Fitting a helical minibinder to a Nitrospirota nucleotidyltransferase domain

A lone methionine sits in a loop of our target, just ahead of a strand, on a surface that mixes isoleucines with charged side chains. The target is a polymerase beta nucleotidyltransferase domain-containing protein from Nitrospirota, and the sequence here may be just one domain of it. Every structure and every effect on binding that we discuss is computed, not measured.

Here is the target: MGDKNLLYFYYSFVNNLDVQINTLTPGEEILINKFVHEITEKIDVESVYLFGSRARGEGDIESDIDIAVIVKDRKRIKYFTKQVTDISIKIEEELDVIGELMLSPIIINDSLLKTDIGIGRRIREEGILLWSKRSKKRK

And here is the starting binder, 65 residues long: NEEEVRKLKREISDIVGDFIEFVEDNVEDKEIREKLIDMLFEQQASFFRLLNALQIKEKRASKSQ

That methionine is the target's Met102. The starting binder has no reliably predicted position against the target. Each trial makes one or two swaps in the parent sequence, meaning the best design so far, and is ranked against it.

We begin with Phe48His, in the binder's second helix, and it ranks far higher. The binder now settles into a defined pose, with His48 lying against the target's Met102 and Ser104 and hydrogen-bonding to the serine. Histidine keeps a flat ring but adds nitrogens that can pair with a hydroxyl, which plausibly helps fix the helix in place. This becomes the parent sequence.

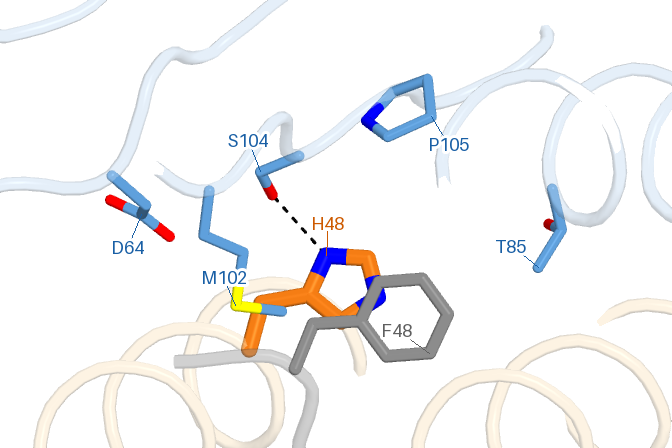
Phe48His near the target's Met102 and Ser104, with the old side chain in gray, the new one in orange and target residues in blue. Each close-up shows one of several predicted models, with close polar atoms joined by dashes; only those that persist from model to model count as bonds in the text.

The second trial combines Glu24Ile in the first helix with Phe41Gln in the second. It ranks lower. Ile24 touches the target's Arg74 and Ile77 but gives up glutamate's salt bridge to the arginine. Phe41 covers the target's Ile106, Ile107, Ile108 and Leu112, whereas glutamine keeps only Ile106 and a hydrogen bond to the Ile107 backbone. The binder's Lys9 also loses contacts. A polar group on that greasy patch may be the cost, but we cannot separate the swaps, and both are dropped.

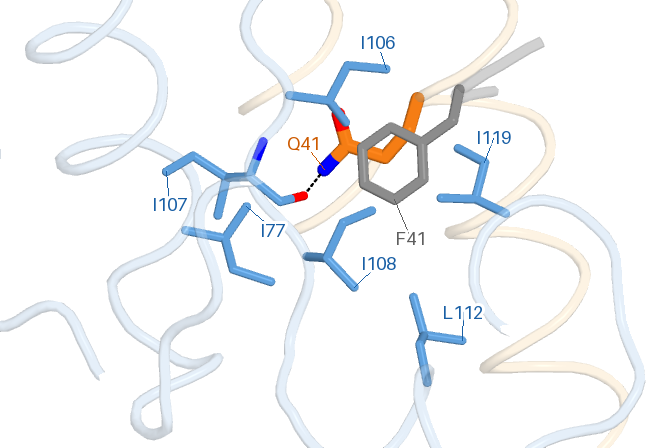
Phe41Gln beside the target's Ile106, Ile107, Ile108 and Leu112.

Next is Lys9Leu, in the first helix, which ranks far lower. In the parent sequence, the lysine's chain rests on the target's Ile89 and Met102, while its amino group forms a salt bridge with Glu92 and hydrogen bonds to Ser88 and the Leu103 backbone. Leucine can offer none of those polar links, which may be why the predicted pose becomes unreliable. We keep the lysine.

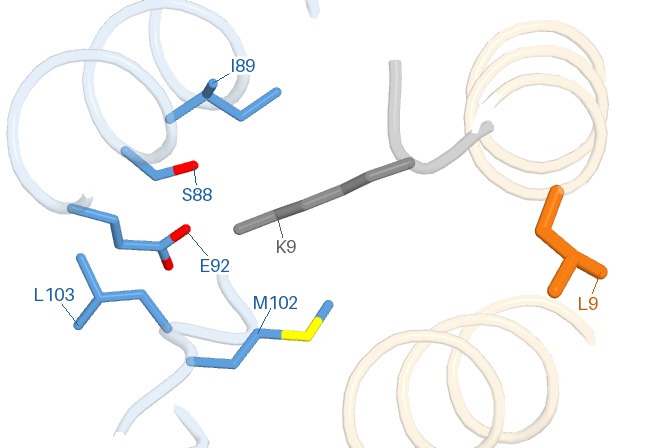
Lys9Leu, overlaid on the earlier design's pose, near the target's Ser88, Glu92 and Leu103.

With Glu2Leu, at the start of the first helix, the design ranks higher. Both side chains touch the target's Ile98, but leucine is presumably the better companion for a hydrophobic residue. The binder's Arg6 now reaches Ile98 too, and its Gln55 meets the target's Gly99. Leu2 is carried forward.

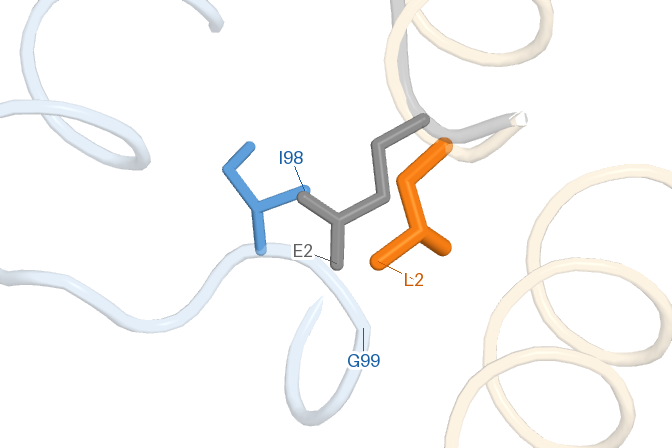
Glu2Leu next to the target's Ile98 and Gly99.

Now take Lys9Val with Ser13Asp, both in the first helix. The pair ranks far lower. No dependable pose remains, so we lose sight of both the lysine's network and the contact of Ser13 with the target's Thr85. Since replacing Lys9 alone has a similar effect, valine is the likelier cause, and we learn little about the aspartate. Neither is kept.

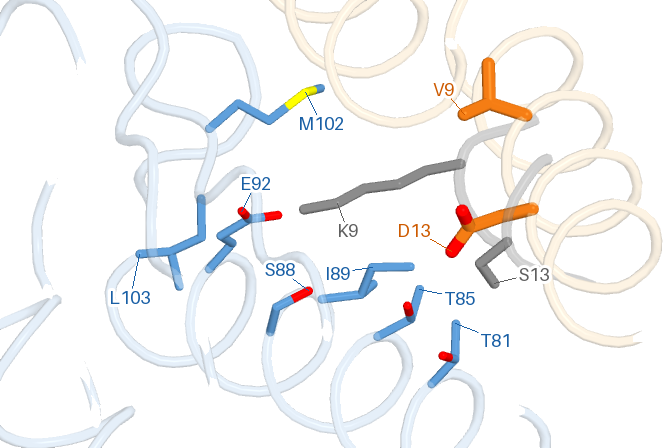
Lys9Val and Ser13Asp, overlaid on the earlier design's pose, near the target's Thr85, Ser88 and Glu92.

Gly17Ala and Asn52Phe, one in each helix, together rank higher. Glycine only grazes the target's Lys78; alanine fits against Lys78 and Thr81, and generally favors a helix. Asn52 touches the target's Asp64 and Met102 and hydrogen-bonds to the Glu62 backbone. Phenylalanine trades that bond for broad contact with two loops, Glu62 to Asp64 and Glu100 to Met102. Either swap could help, and both join the parent sequence.

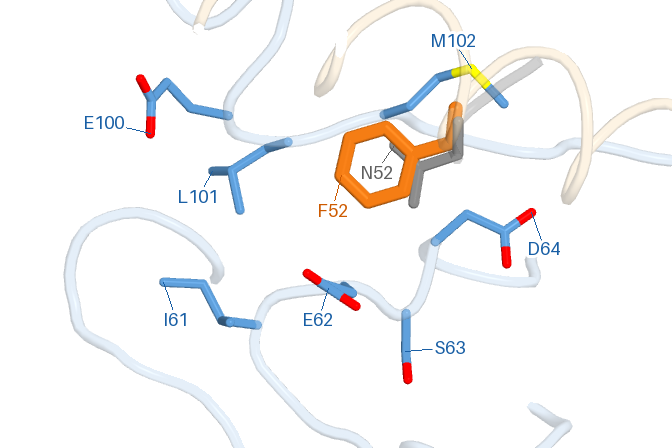
Asn52Phe among the target's Glu62, Ser63, Asp64, Glu100, Leu101 and Met102.

Further along the second helix, Ile56Met leaves the ranking about where it is. Either side chain leans on the target's Glu62, and the more flexible methionine finds no new partner. Ile56 stays.

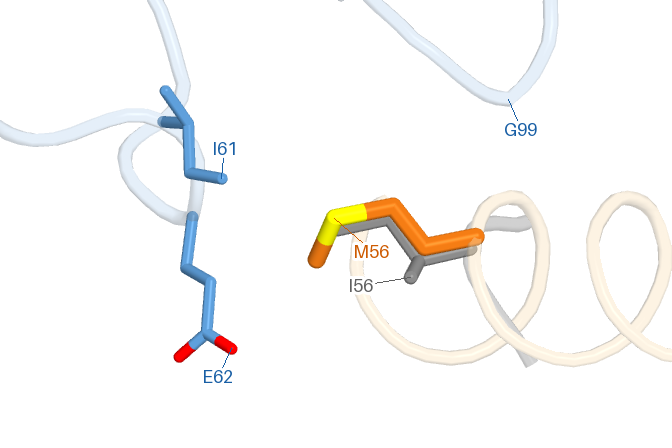
Ile56Met beside the target's Glu62.

The following trial pairs Glu24Tyr with Glu34Phe, and the result ranks higher. In the current parent sequence, Glu24 only brushes the target's Arg74 and Asn109, while tyrosine lies against Arg74, a common partner for aromatic rings. In the second helix, Glu34 touches the target's Leu112, and phenylalanine extends that contact to Ser111 and Thr115. The added coverage may explain the gain, though we cannot divide the credit. We keep both.

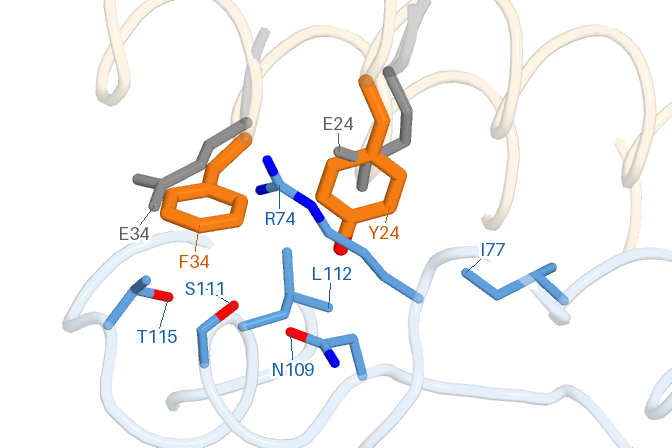
Glu24Tyr and Glu34Phe with the target's Arg74, Ser111, Leu112 and Thr115.

Then come Arg33Gln and Leu51Trp, both in the second helix, and this design ranks far lower. Glutamine removes a positive charge close to the target's Arg74, which ought to be welcome. Leu51 touches the target's Met102, whereas tryptophan holds no lasting contact. The bulky ring may fit poorly, but the contacts do not explain so large a fall. Both swaps are discarded.

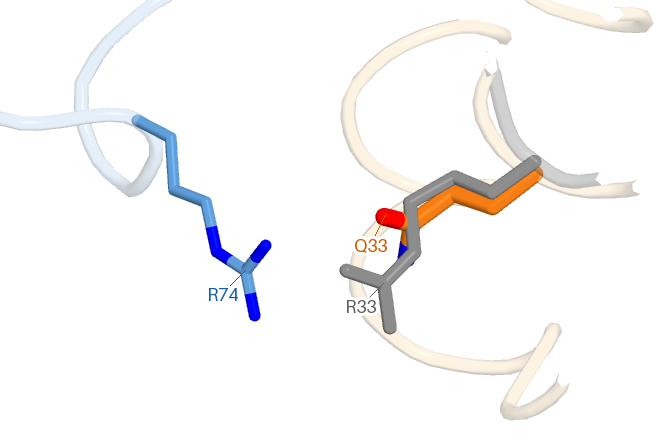
Arg33Gln near the target's Arg74.

Asp18Phe, in the first helix, ranks about the same. Aspartate forms a salt bridge with the target's Lys78, while phenylalanine simply rests against it. The binder's Glu21 picks up a salt bridge to that lysine, perhaps compensating. We retain Asp18.

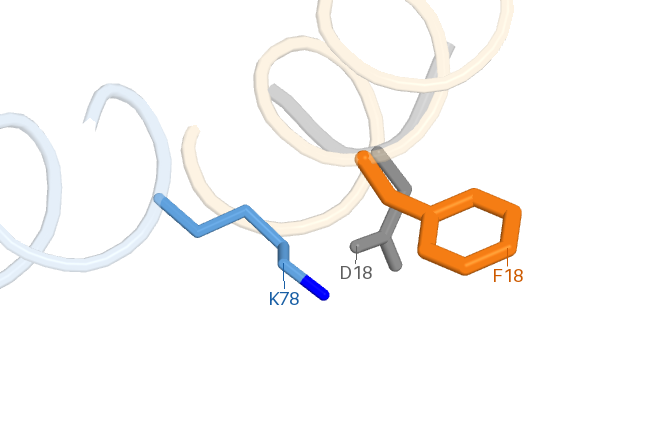
Asp18Phe against the target's Lys78.

When Ser13Asp is combined with Ala45Leu, the design ranks higher. Serine touches the target's Thr85, and aspartate adds a hydrogen bond to it. In the second helix, Ala45 has no regular partner, while leucine reaches the target's Phe51 and Ile106, apparently filling a hydrophobic gap. The binder's Asp14 also trades a backbone hydrogen bond for a salt bridge with the target's Lys78. Neither swap is tested alone, but Asp13 is evidently tolerated in this setting. Both go forward.

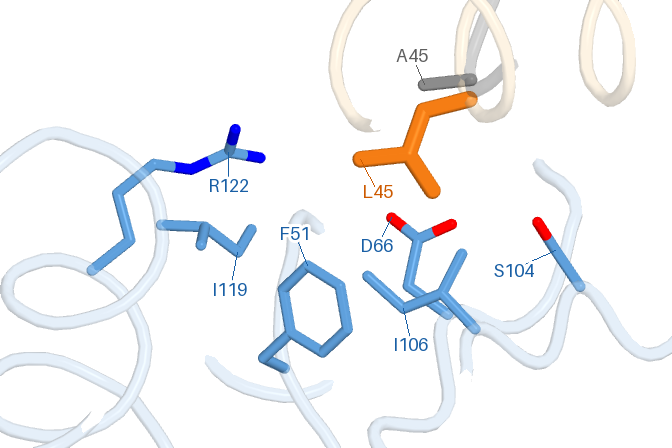
Ala45Leu near the target's Phe51 and Ile106.

Lys35Arg, in the second helix, brings no real change in rank. Lysine makes no consistent contact, and arginine reaches the target's Ile117, seemingly to little effect. The parent sequence stands.

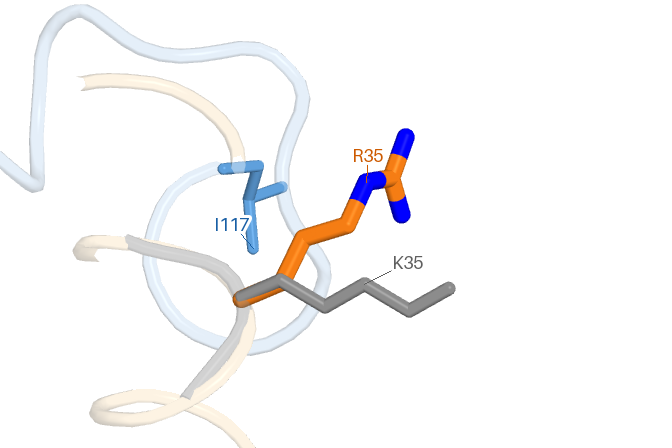
Lys35Arg beside the target's Ile117.

We try Arg6Gln with Lys30Glu, and the ranking holds level. In the first helix, Arg6 lies along the target's Ile89, Glu93 and Ile98, with a salt bridge to Glu93. Glutamine keeps Ile89 and offers Glu93 a hydrogen bond, apparently an adequate exchange. The binder's position 30 stays clear of the target with either charge. Neither swap is adopted.

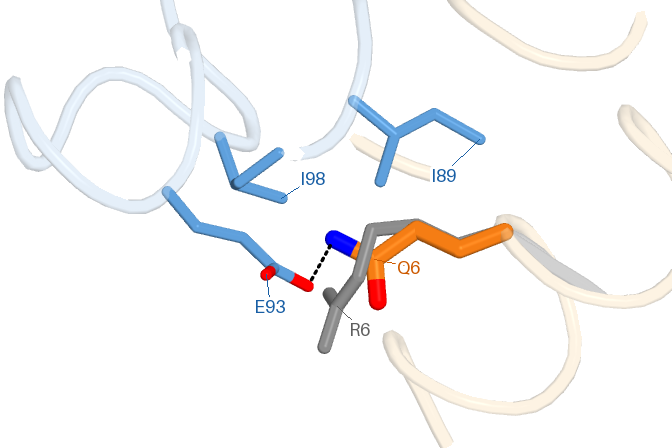
Arg6Gln with the target's Ile89, Glu93 and Ile98.

Phe41Met plus Arg49Asn, both in the second helix, ranks about even. Here Phe41 covers the target's Ile106, Ile107 and Ile108, and methionine shifts to Ile108 and Leu112, keeping the contact hydrophobic. Arg49 hardly meets the target's Asp64, while Asn49 makes a hydrogen bond to it involving the backbone. The aromatic ring seems replaceable in this pairing, but we keep the parent sequence.

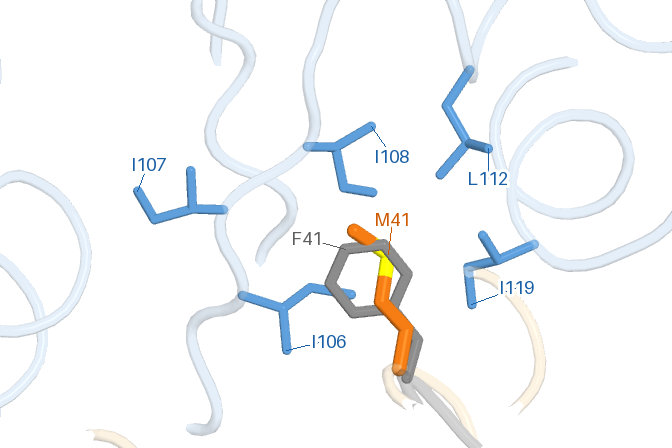
Phe41Met along the target's Ile106, Ile107, Ile108 and Leu112.

For Lys30Glu with Arg49Gln, the rank is essentially unchanged. The binder's position 30 again finds no partner. Gln49 turns arginine's glancing contact into a backbone hydrogen bond with the target's Asp64, and a backbone bond may depend little on the side chain. Both are set aside.

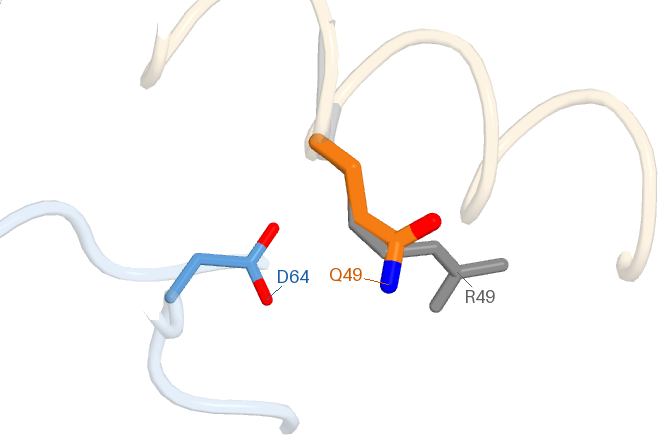
Arg49Gln near the target's Asp64.

Arg49Gln with Arg60Ala also ranks alongside the parent sequence. The backbone bond to the target's Asp64 reappears, while near the end of the second helix alanine gives up the salt bridge from Arg60 to the target's Glu62. A bridge at the rim may contribute little, since water competes for both charges. We take neither swap.

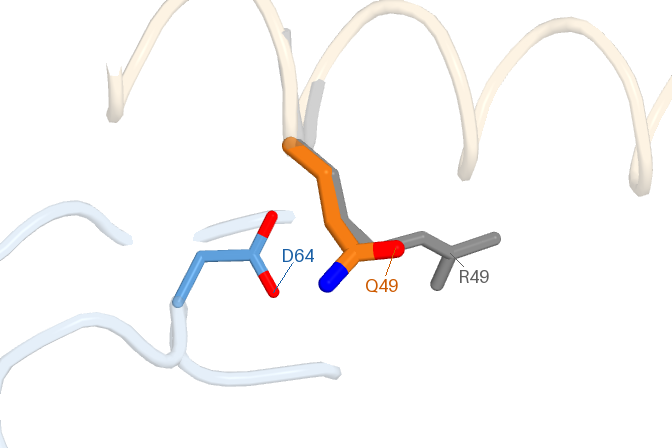
Arg49Gln beside the target's Asp64.

Glu42Gln, in the second helix, ranks neither higher nor lower to any real degree. Glutamate forms a salt bridge with the target's Arg122, and neutral glutamine loses touch with the target. Because this swap comes alone, it suggests more directly that the bridge is dispensable. Glu42 remains.

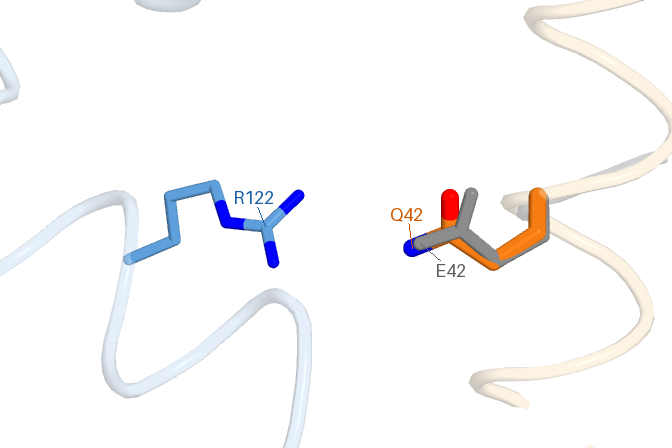
Glu42Gln near the target's Arg122.

Putting Arg6Gln together with Lys35Arg gives much the same rank. Gln6 touches the target's Ile89 and Ile98 but loses arginine's link to Glu93, and Arg35 just skims Ile117. The binder's Lys9 loses its salt bridge to Glu92 as well, hinting that the lysine's value goes beyond that bond. Nothing is carried forward.

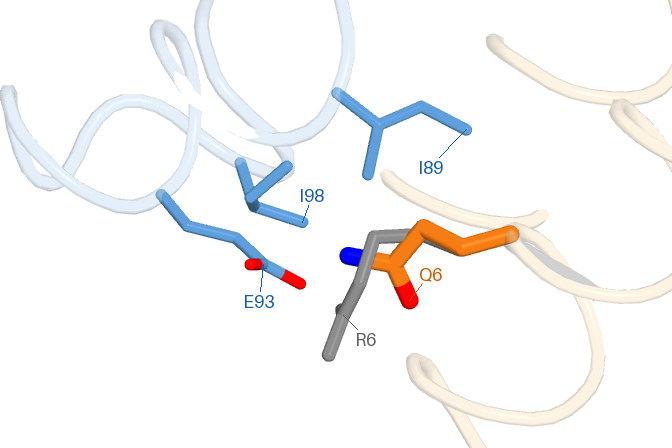
Arg6Gln among the target's Ile89, Glu93 and Ile98.

Arg6Gln paired with Arg49Gln likewise ranks about level. Gln6 keeps the target's Ile89 and replaces the Glu93 salt bridge with a hydrogen bond, while Gln49 makes the backbone bond to Asp64. Neither arginine appears essential, and the parent sequence is unchanged.

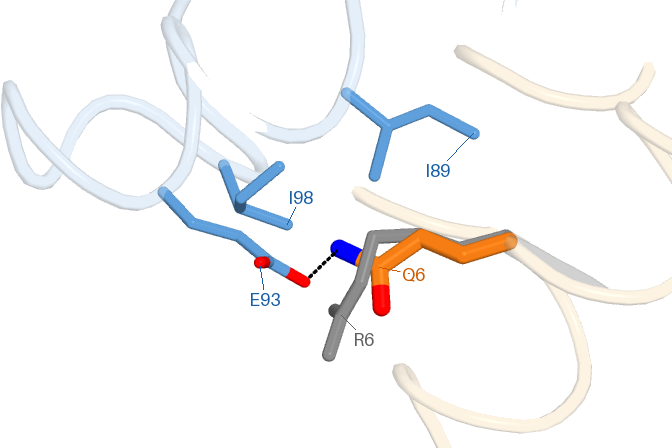
Arg6Gln facing the target's Ile89, Glu93 and Ile98.

So the best design overall comes from the eleventh trial. It carries Glu2Leu, Ser13Asp, Gly17Ala, Glu24Tyr, Glu34Phe, Ala45Leu, Phe48His and Asn52Phe, ranks far higher than the start, and has a confidently predicted interface.

Here is its sequence: NLEEVRKLKREIDDIVADFIEFVYDNVEDKEIRFKLIDMLFEQQLSFHRLLFALQIKEKRASKSQ

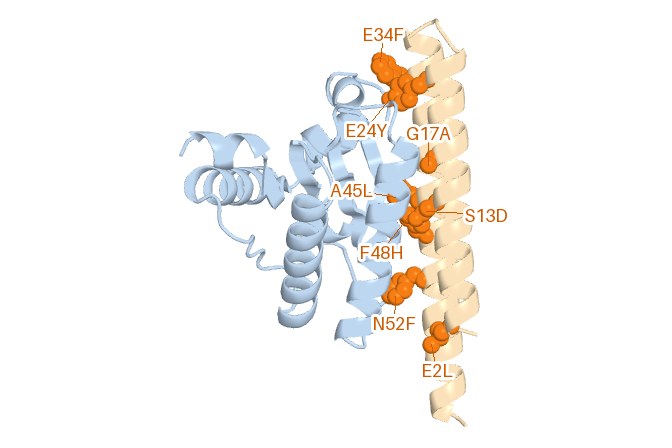
The whole final complex, with the target in pale blue, the binder in pale orange and the side chains that differ from the start as orange spheres.

What, then, does this target want? The predictions favor two anchors around its Met102: a histidine at binder position 48 that hydrogen-bonds to Ser104, and a lysine at position 9 that reaches Ser88, Glu92 and the Leu103 backbone.

Around those anchors, they favor nonpolar coverage. The binder's Leu2 meets the target's Ile98, Leu45 meets Phe51 and Ile106, and phenylalanine or methionine at position 41 covers the isoleucine-rich strand. Binder rings at positions 24, 34 and 52 lie against the target's Arg74, Leu112 and Met102, respectively. On the first helix, a small Ala17 suits the target's Lys78 and Thr81, and Asp13 suits Thr85. Of these additions, only Leu2 is tested alone.

The binder's salt bridges from positions 6, 18, 42 and 60 look negotiable, and positions 30, 35, 49 and 56 tolerate the swaps tried. The predictions argue most clearly against a hydrophobic replacement for Lys9 or a return to phenylalanine at position 48. More tentatively, since each comes with a second swap, they suggest avoiding glutamine at position 41 and tryptophan at position 51 of the binder.